The target is a type I restriction enzyme HsdR N-terminal domain-containing protein from an unclassified Campylobacter.

Target sequence: MSNKTLNCPIRGELKVKEKAKDDLTFTEEYRRIECVKELLNLGYPKERFDFEKIVWDNLGNSGRNNIRADIVIYDDDKKEKIFLIAEIKRDDVNKKNETIETQLKPPLIKNKATYGIYYDGVENVFLDVGGGLRTRISFCKISKV

Starting binder: GKEEEFSQTVDIVENKDGSSKIINFDVTGKNMSEKDFKKELKIYAKKLIKRLAARPGPVLISKEIFKEFEKAYKKVGDEVLESFKKVVKVIN

Co-folded model of the target and the binder:
């Protein structure tokens, strides 16, 4: 009846749904997979991807504020230097600026990475750490007739 | 059955001085009547304008790309086109 799995080109079959309970909004994992497919289409080798990588280790009082990136891409096959970090959110524009400033930029700077991506299914913000931001704003609606 | 598909996409680059520039605009309708396309375009033009208005710096646009917006938006109402003009600054 309902689809209970998604296929990631890199991680294979995942036991997560395409849409949330409302059958209207896509899940975060669906958006993450969209981002993976876009990055593969741009030519990033699948062997250089990693997921849920700790990219900021907070050595403060608790250490509990580590930042775990949704997607990282390494510079080469040795996986020693992070080239790109992507952060994926559900379609919730109230968190875009907070995510970019607190979850994306600090680990990009710490790891001396080149590129960052914020994606929430509507806005795809591409950050060149040495340059400017590029943003694609895309609205798409599909209806059956 | 056929699926109707509406899509509106804008690409923006950010300049070092805090301004940004629209460098691409694309709007398409697949398997849509002209009436339905204009209905969706009006809705999503307003959503785009709201997002452009929320940006912290001026939003720049070339005359060439502005003409593409003008061509599309004047079909769905003077209010939409005038609102768009308020949130962008046309440059050379």
């Amino acid at each position: 009846m309902s689809n209970k799995t998604l296929n990631c080109p890199i991680r294979g079959e995942l036991k997560v749904k395409e849409k949330a309970k409302d059958d209207l909004t896509f899940t975060e994992e669906y958006r993450r997979i969209e981002c993976v497919k876009e990055l593969l289409n741009l030519g990033y080798p699948k062997e250089r991807f990693d997921f849920e990588k700790i990219v900021w280790d907070n050595l403060g009082n608790s250490g509990r504020n580590n930042i775990r990136a949704d997607i990282v891409i390494y510079d080469d096959d040795k996986k020693e230097k992070i080239f790109l970090i992507a952060e994926i959110k559900r379609d919730d524009v109230n968190k875009k600026n907070e995510t970019i400033e607190t979850q994306l930029k600090p680990p990009l700077i710490k790891n001396k990475a080149t590129y960052g991506i914020y994606y929430d299914g509507v806005e795809n913000v591409f950050l060149d750490v040495g340059g400017g931001l590029r943003t694609r704003i895309s609205f798409c609606k599909i209806s059956k007739v | 059955g056929k699926e109707e598909e509406f899509s509106q996409t804008v690409d923006i680059v950010e300049n070092k001085d805090g301004s940004s520039k629209i460098i691409n605009f694309d709007v398409t309708g697949k398997n849509m009547s002209e009436k339905d396309f204009k209905k969706e375009l009006k809705i999503y033009a307003k959503k785009l304008i709201k997002r452009l208005a929320a940006r912290p710096g001026p939003v720049l646009i070339s005359k060439e790309i502005f003409k593409e917006f003008e061509k599309a938006y004047k079909k769905v109402g003077d209010e939409v086109l005038e609102s768009f003009k308020k949130v962008v600054k046309v440059i050379n």

All structures and binding outcomes here were predicted by computer rather than measured.

Round 1 made the binder replacements E4->Y and R51->V, and the modelled interaction got weaker. In the reference (the best design so far), E4 on the first strand made a backbone hydrogen bond with target S143, while R51 on the first helix lay against target V122 and formed a salt bridge with E123. The variant had no reliable placement. Valine lacks arginine's reach and charge, a plausible cause, though the tyrosine may have contributed.

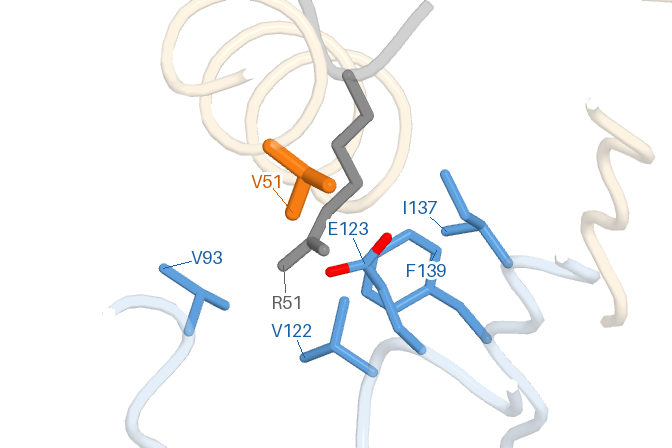
R51->V near target V122 and E123, with the old side chain gray, the new one orange and target residues blue. The close-ups each come from a single predicted structure, whose polar contacts are dashed; the text goes by what most predictions agree on, which may be fewer bonds.

Round 2 tried V10->L and I12->N, which were predicted to be very harmful. These binder strand positions had hydrogen-bonded, backbone to backbone, with target I137 and T135, and no convincing complex remained. Both replacements removed beta-branched side chains, which favor strands, so the pairing may have become less stable.

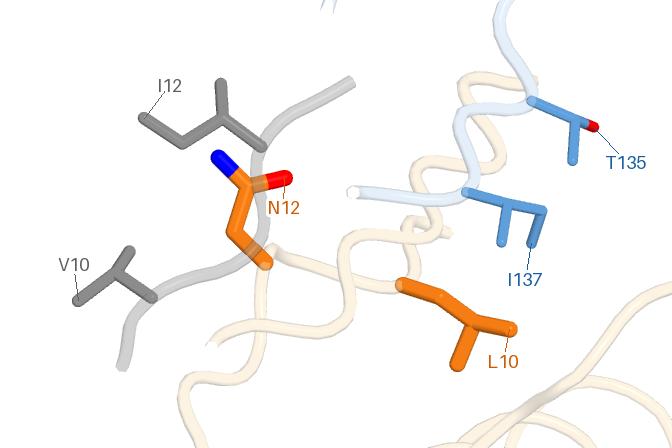
V10->L and I12->N beside target T135 and I137.

In round 3, D11->N with Y44->D underperformed badly in silico. The binder's strand residue D11 had formed a salt bridge with target R136, and its helix residue Y44 had rested against target F139 and K141. The new geometry was uncertain, but losing either the charge pair or the aromatic surface could explain the drop.

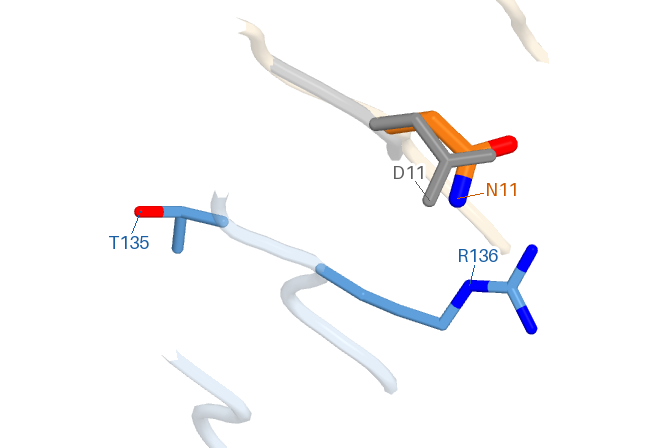
D11->N laid onto the reference pose, near target T135 and R136.

Round 4 combined I12->Y with E40->N and was predicted to impair binding. Binder I12 had paired with target T135, and E40 on the first helix had formed a salt bridge with target K141. The bulky tyrosine may have fitted poorly along the strand, but without a dependable structure the cause stayed open.

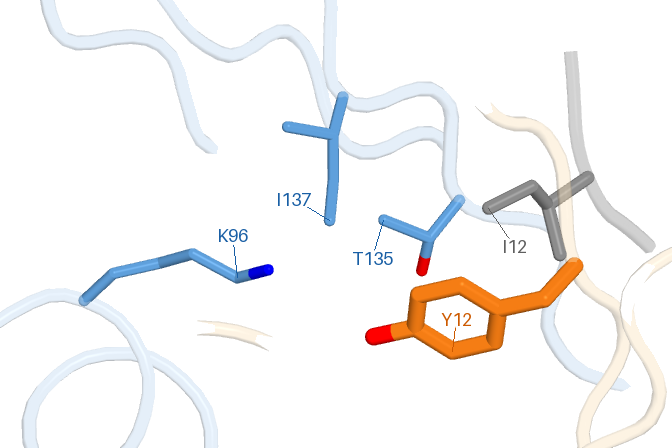
I12->Y among target K96, T135 and I137.

Round 5 brought E40->F and R55->F, and the modelled interaction got stronger. Binder F40 still lay against target K141, so that salt bridge was evidently dispensable here. In a binder loop, R55 had only grazed target T135, whereas F55 lightly brushed K96, E123, T135 and I137. The rings may have covered nonpolar parts of these side chains, though neither could be credited alone. Both entered the reference.

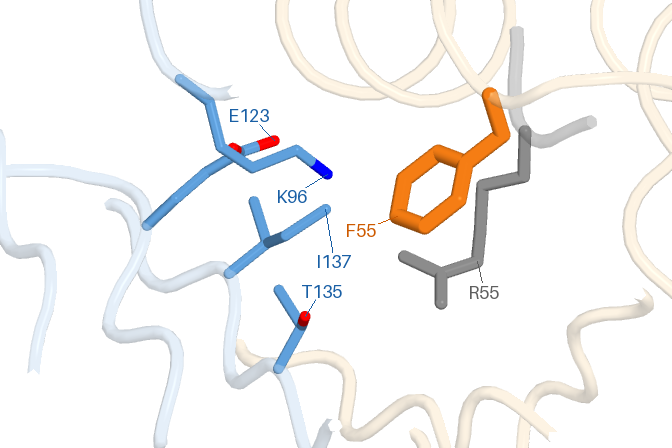
R55->F near target K96, E123, T135 and I137.

Round 6, S7->M with Y44->I, was predicted to impair binding severely. On the binder strand, S7 had been in marginal contact with target F139 and C140, while binder Y44 had leaned on target F139 and K141. The variant could not be placed reliably. Both aspartate and isoleucine at 44 had now accompanied large losses, suggesting that the ring itself mattered.

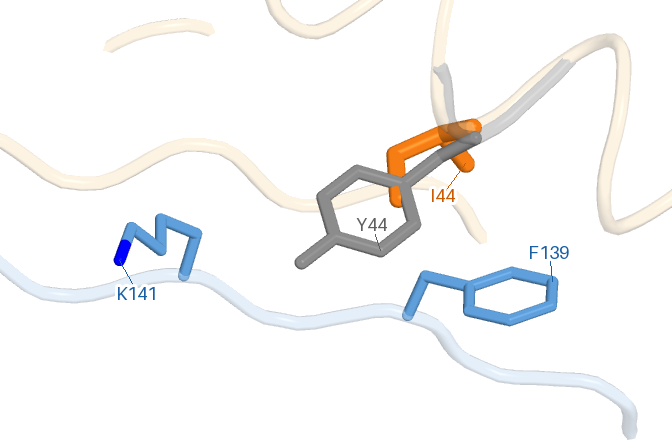
Y44->I beside target F139 and K141.

With E4->D and E14->A in round 7, the modelled interaction became much weaker. These positions lay near opposite ends of the binder strand: E4 against target V145, and E14 against target L133, with a hydrogen bond to T135. No trustworthy arrangement emerged, perhaps because the shorter side chains could not reach those partners.

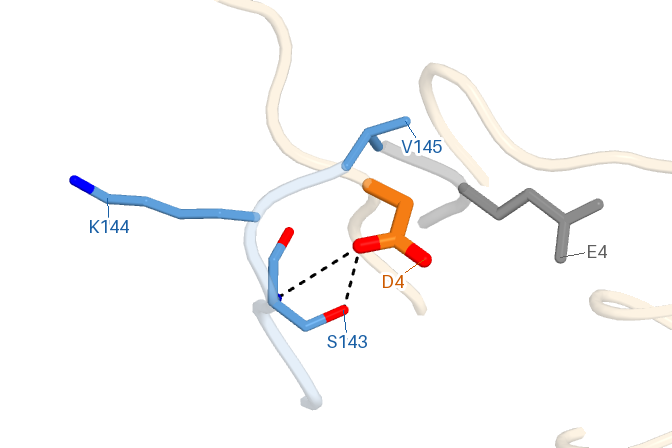
E4->D near target S143, K144 and V145.

Round 8 paired E14->M with L52->V and fell far behind the reference in silico, leaving the binding mode unresolved. Methionine kept the length at binder position 14 but lacked the carboxylate, the likely hydrogen-bond partner of target T135. Binder L52 had only skimmed target I137, although valine could also have unsettled the first helix.

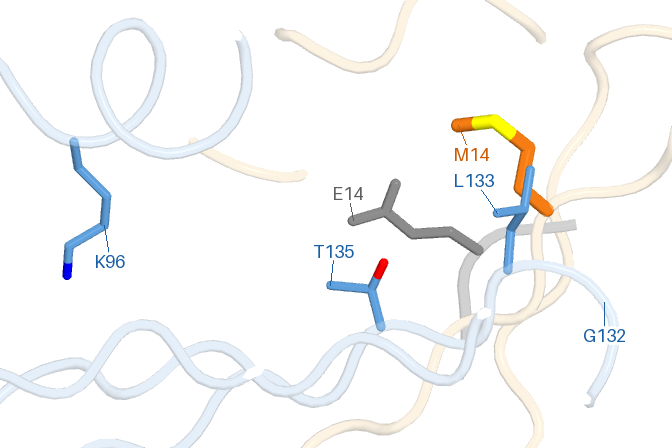
E14->M near target K96, G132, L133 and T135.

Round 9 introduced L48->F and R51->E, a pair predicted to be very harmful. On the binder helix, L48 had sat against target I137, and R51 had formed salt bridges with target D120 and E123. The variant found no settled position. Glutamate would probably be repelled by that acidic patch, and phenylalanine may have crowded I137.

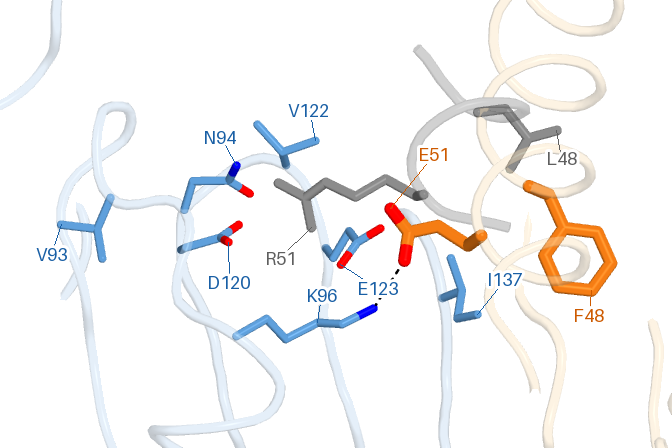
L48->F and R51->E with target D120, V122, E123 and I137.

In round 10, K2->W and D11->Q greatly weakened the modelled interaction. Binder K2, in the terminal loop, had only glancing contact with target S143 to V145, whereas D11 had paired with target R136. The new contacts were uncertain, but a second loss involving a neutral amide at 11 suggested that its charge was useful.

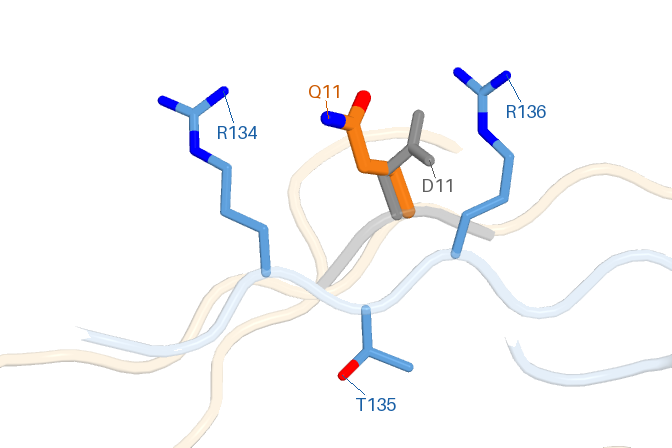
D11->Q laid onto the reference pose, beside target R134, T135 and R136.

Round 11 tested E14->Q and K16->P, which underperformed by a wide margin in silico and gave no credible complex. Glutamine kept the shape of binder E14, the neighbor of target L133 and T135, but removed its charge. Binder K16 had no lasting target contact, yet proline could have distorted its loop just beyond the strand.

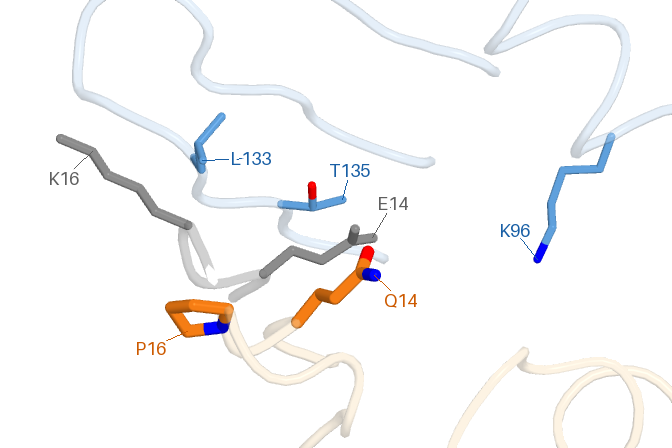
E14->Q and K16->P with target K96, L133 and T135.

Round 12 made K2->F and A54->L, and predicted binding was greatly impaired. Binder K2 had only brushed the target's tail, and A54 on the first helix had just reached target N97. The variant's placement was unclear, and such faint contacts did not explain so large a loss.

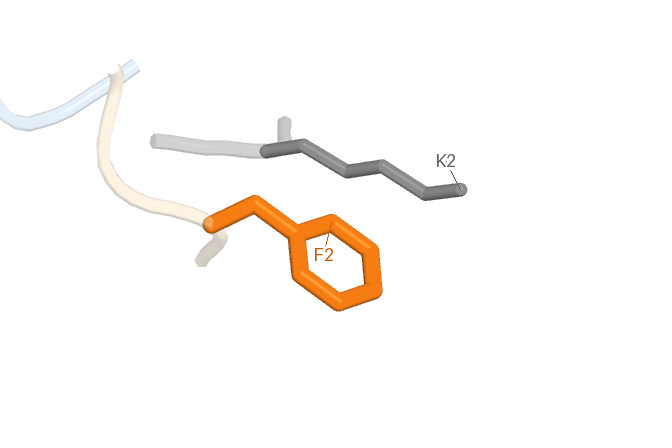
K2->F, with no target residue close enough to be drawn.

Round 13's replacements, Q8->L and K47->I, were predicted to be harmless, with about the same result as the reference. Binder L8 kept its backbone bond to target F139 and added side-chain contact, while I47 on the helix met that ring as lysine had. Binder F55 settled against target T135, but binder T9 lost its hydrogen bond to target S138, and Y44 its contact with target K141. Gains and losses may have cancelled, and neither replacement was kept.

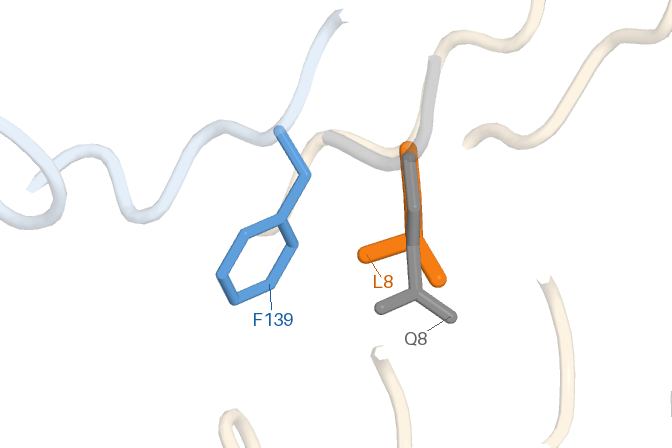
Q8->L beside target F139.

Round 14 combined K47->Q with Y73->F and outperformed the reference in silico. Binder Q47 stayed against target F139, and binder Q8 now leaned on that ring too. Position 73, on the binder's second helix, had no persistent target contact before or after. Removing a charge beside F139 or adjusting the binder's own packing might have helped, but the two were not separated. Both were carried forward.

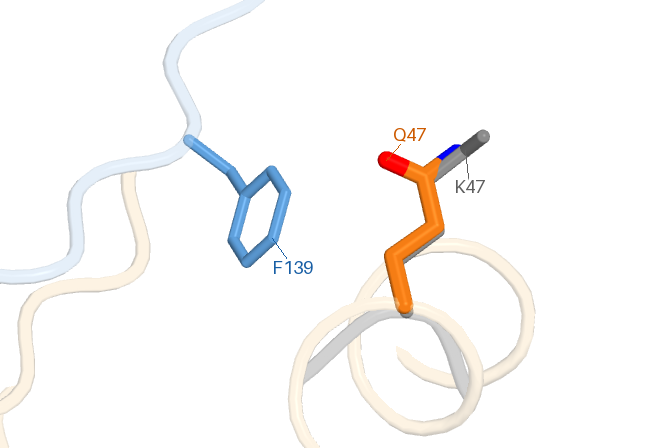
K47->Q beside target F139.

In round 15, E4->D with L52->H was predicted to be very harmful. Binder E4 had paired with target S143 and touched V145, and binder L52 had lain at the edge of target I137. No dependable complex formed. Aspartate is a poor strand former, which would also fit round 7, and histidine may have disrupted hydrophobic packing around the helix.

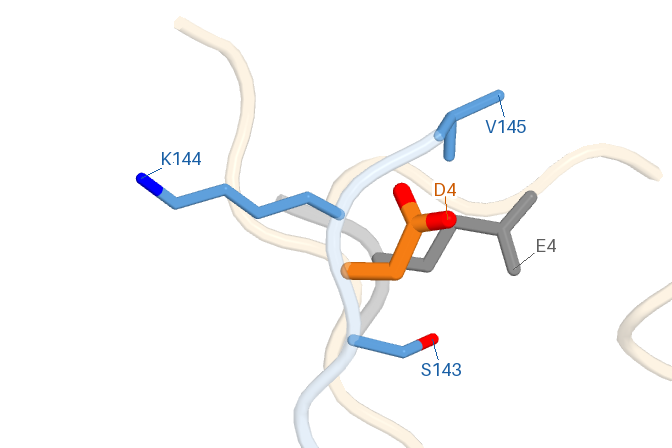
E4->D laid onto the reference pose, near target S143, K144 and V145.

Round 16 tried S7->R and Q8->M, which were predicted to improve binding. Binder R7 rested against target C140, which serine had scarcely reached, and M8 kept both the backbone bond and the side-chain contact with target F139. Arginine's longer chain and methionine's less polar one may each have suited these nonpolar neighbors. Both were kept.

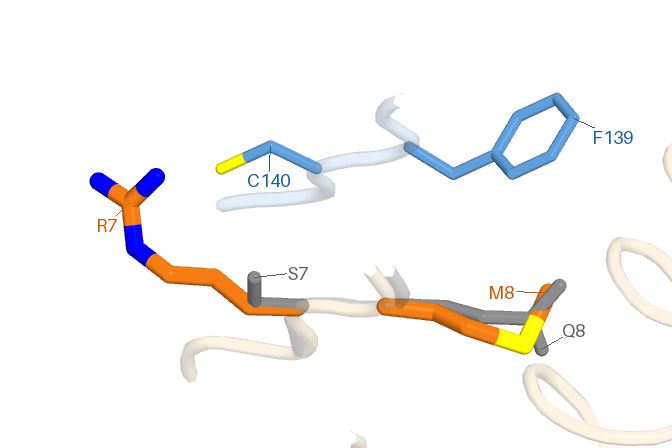
S7->R and Q8->M beside target F139 and C140.

That design was the best overall and far outperformed the start in silico. It carried S7->R, Q8->M, E40->F, K47->Q, R55->F and Y73->F.

Final binder: GKEEEFRMTVDIVENKDGSSKIINFDVTGKNMSEKDFKKFLKIYAKQLIKRLAAFPGPVLISKEIFKEFEKAFKKVGDEVLESFKKVVKVIN

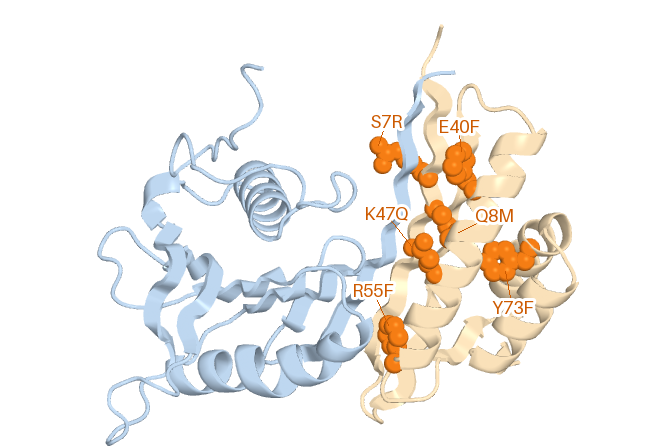
The final complex, with the target pale blue, the binder pale orange and side chains that differ from the start as orange spheres.

The predictions favored a binder whose residues 2 to 14 ran antiparallel to target V145 through L133, with the even positions supplying backbone hydrogen bonds. Since replacements always came in pairs, individual side-chain preferences remained inferences. Along the strand, the favored designs kept beta-branched V10 and I12 near target I137, an acidic D11 opposite target R136, and glutamates at 4 and 14. Long side chains at 7 and 8 suited target C140 and F139.

On the binder helix, the predictions favored aromatics at 40 and 44 against target K141, with Y44, a neutral Q47 and L48 gathered around target F139. They also favored a long, positive R51, which ended up bridging target D91, D120 and E123, and a phenylalanine at loop position 55 against target T135. The changes to avoid, judging by the predicted losses, were weakening the strand's conformational preference, removing the charges at binder positions 11, 14 or 51, losing the ring at 44, and swapping out the leucines at 48 and 52. Large aromatics at 2 also appeared only in designs predicted to bind much worse.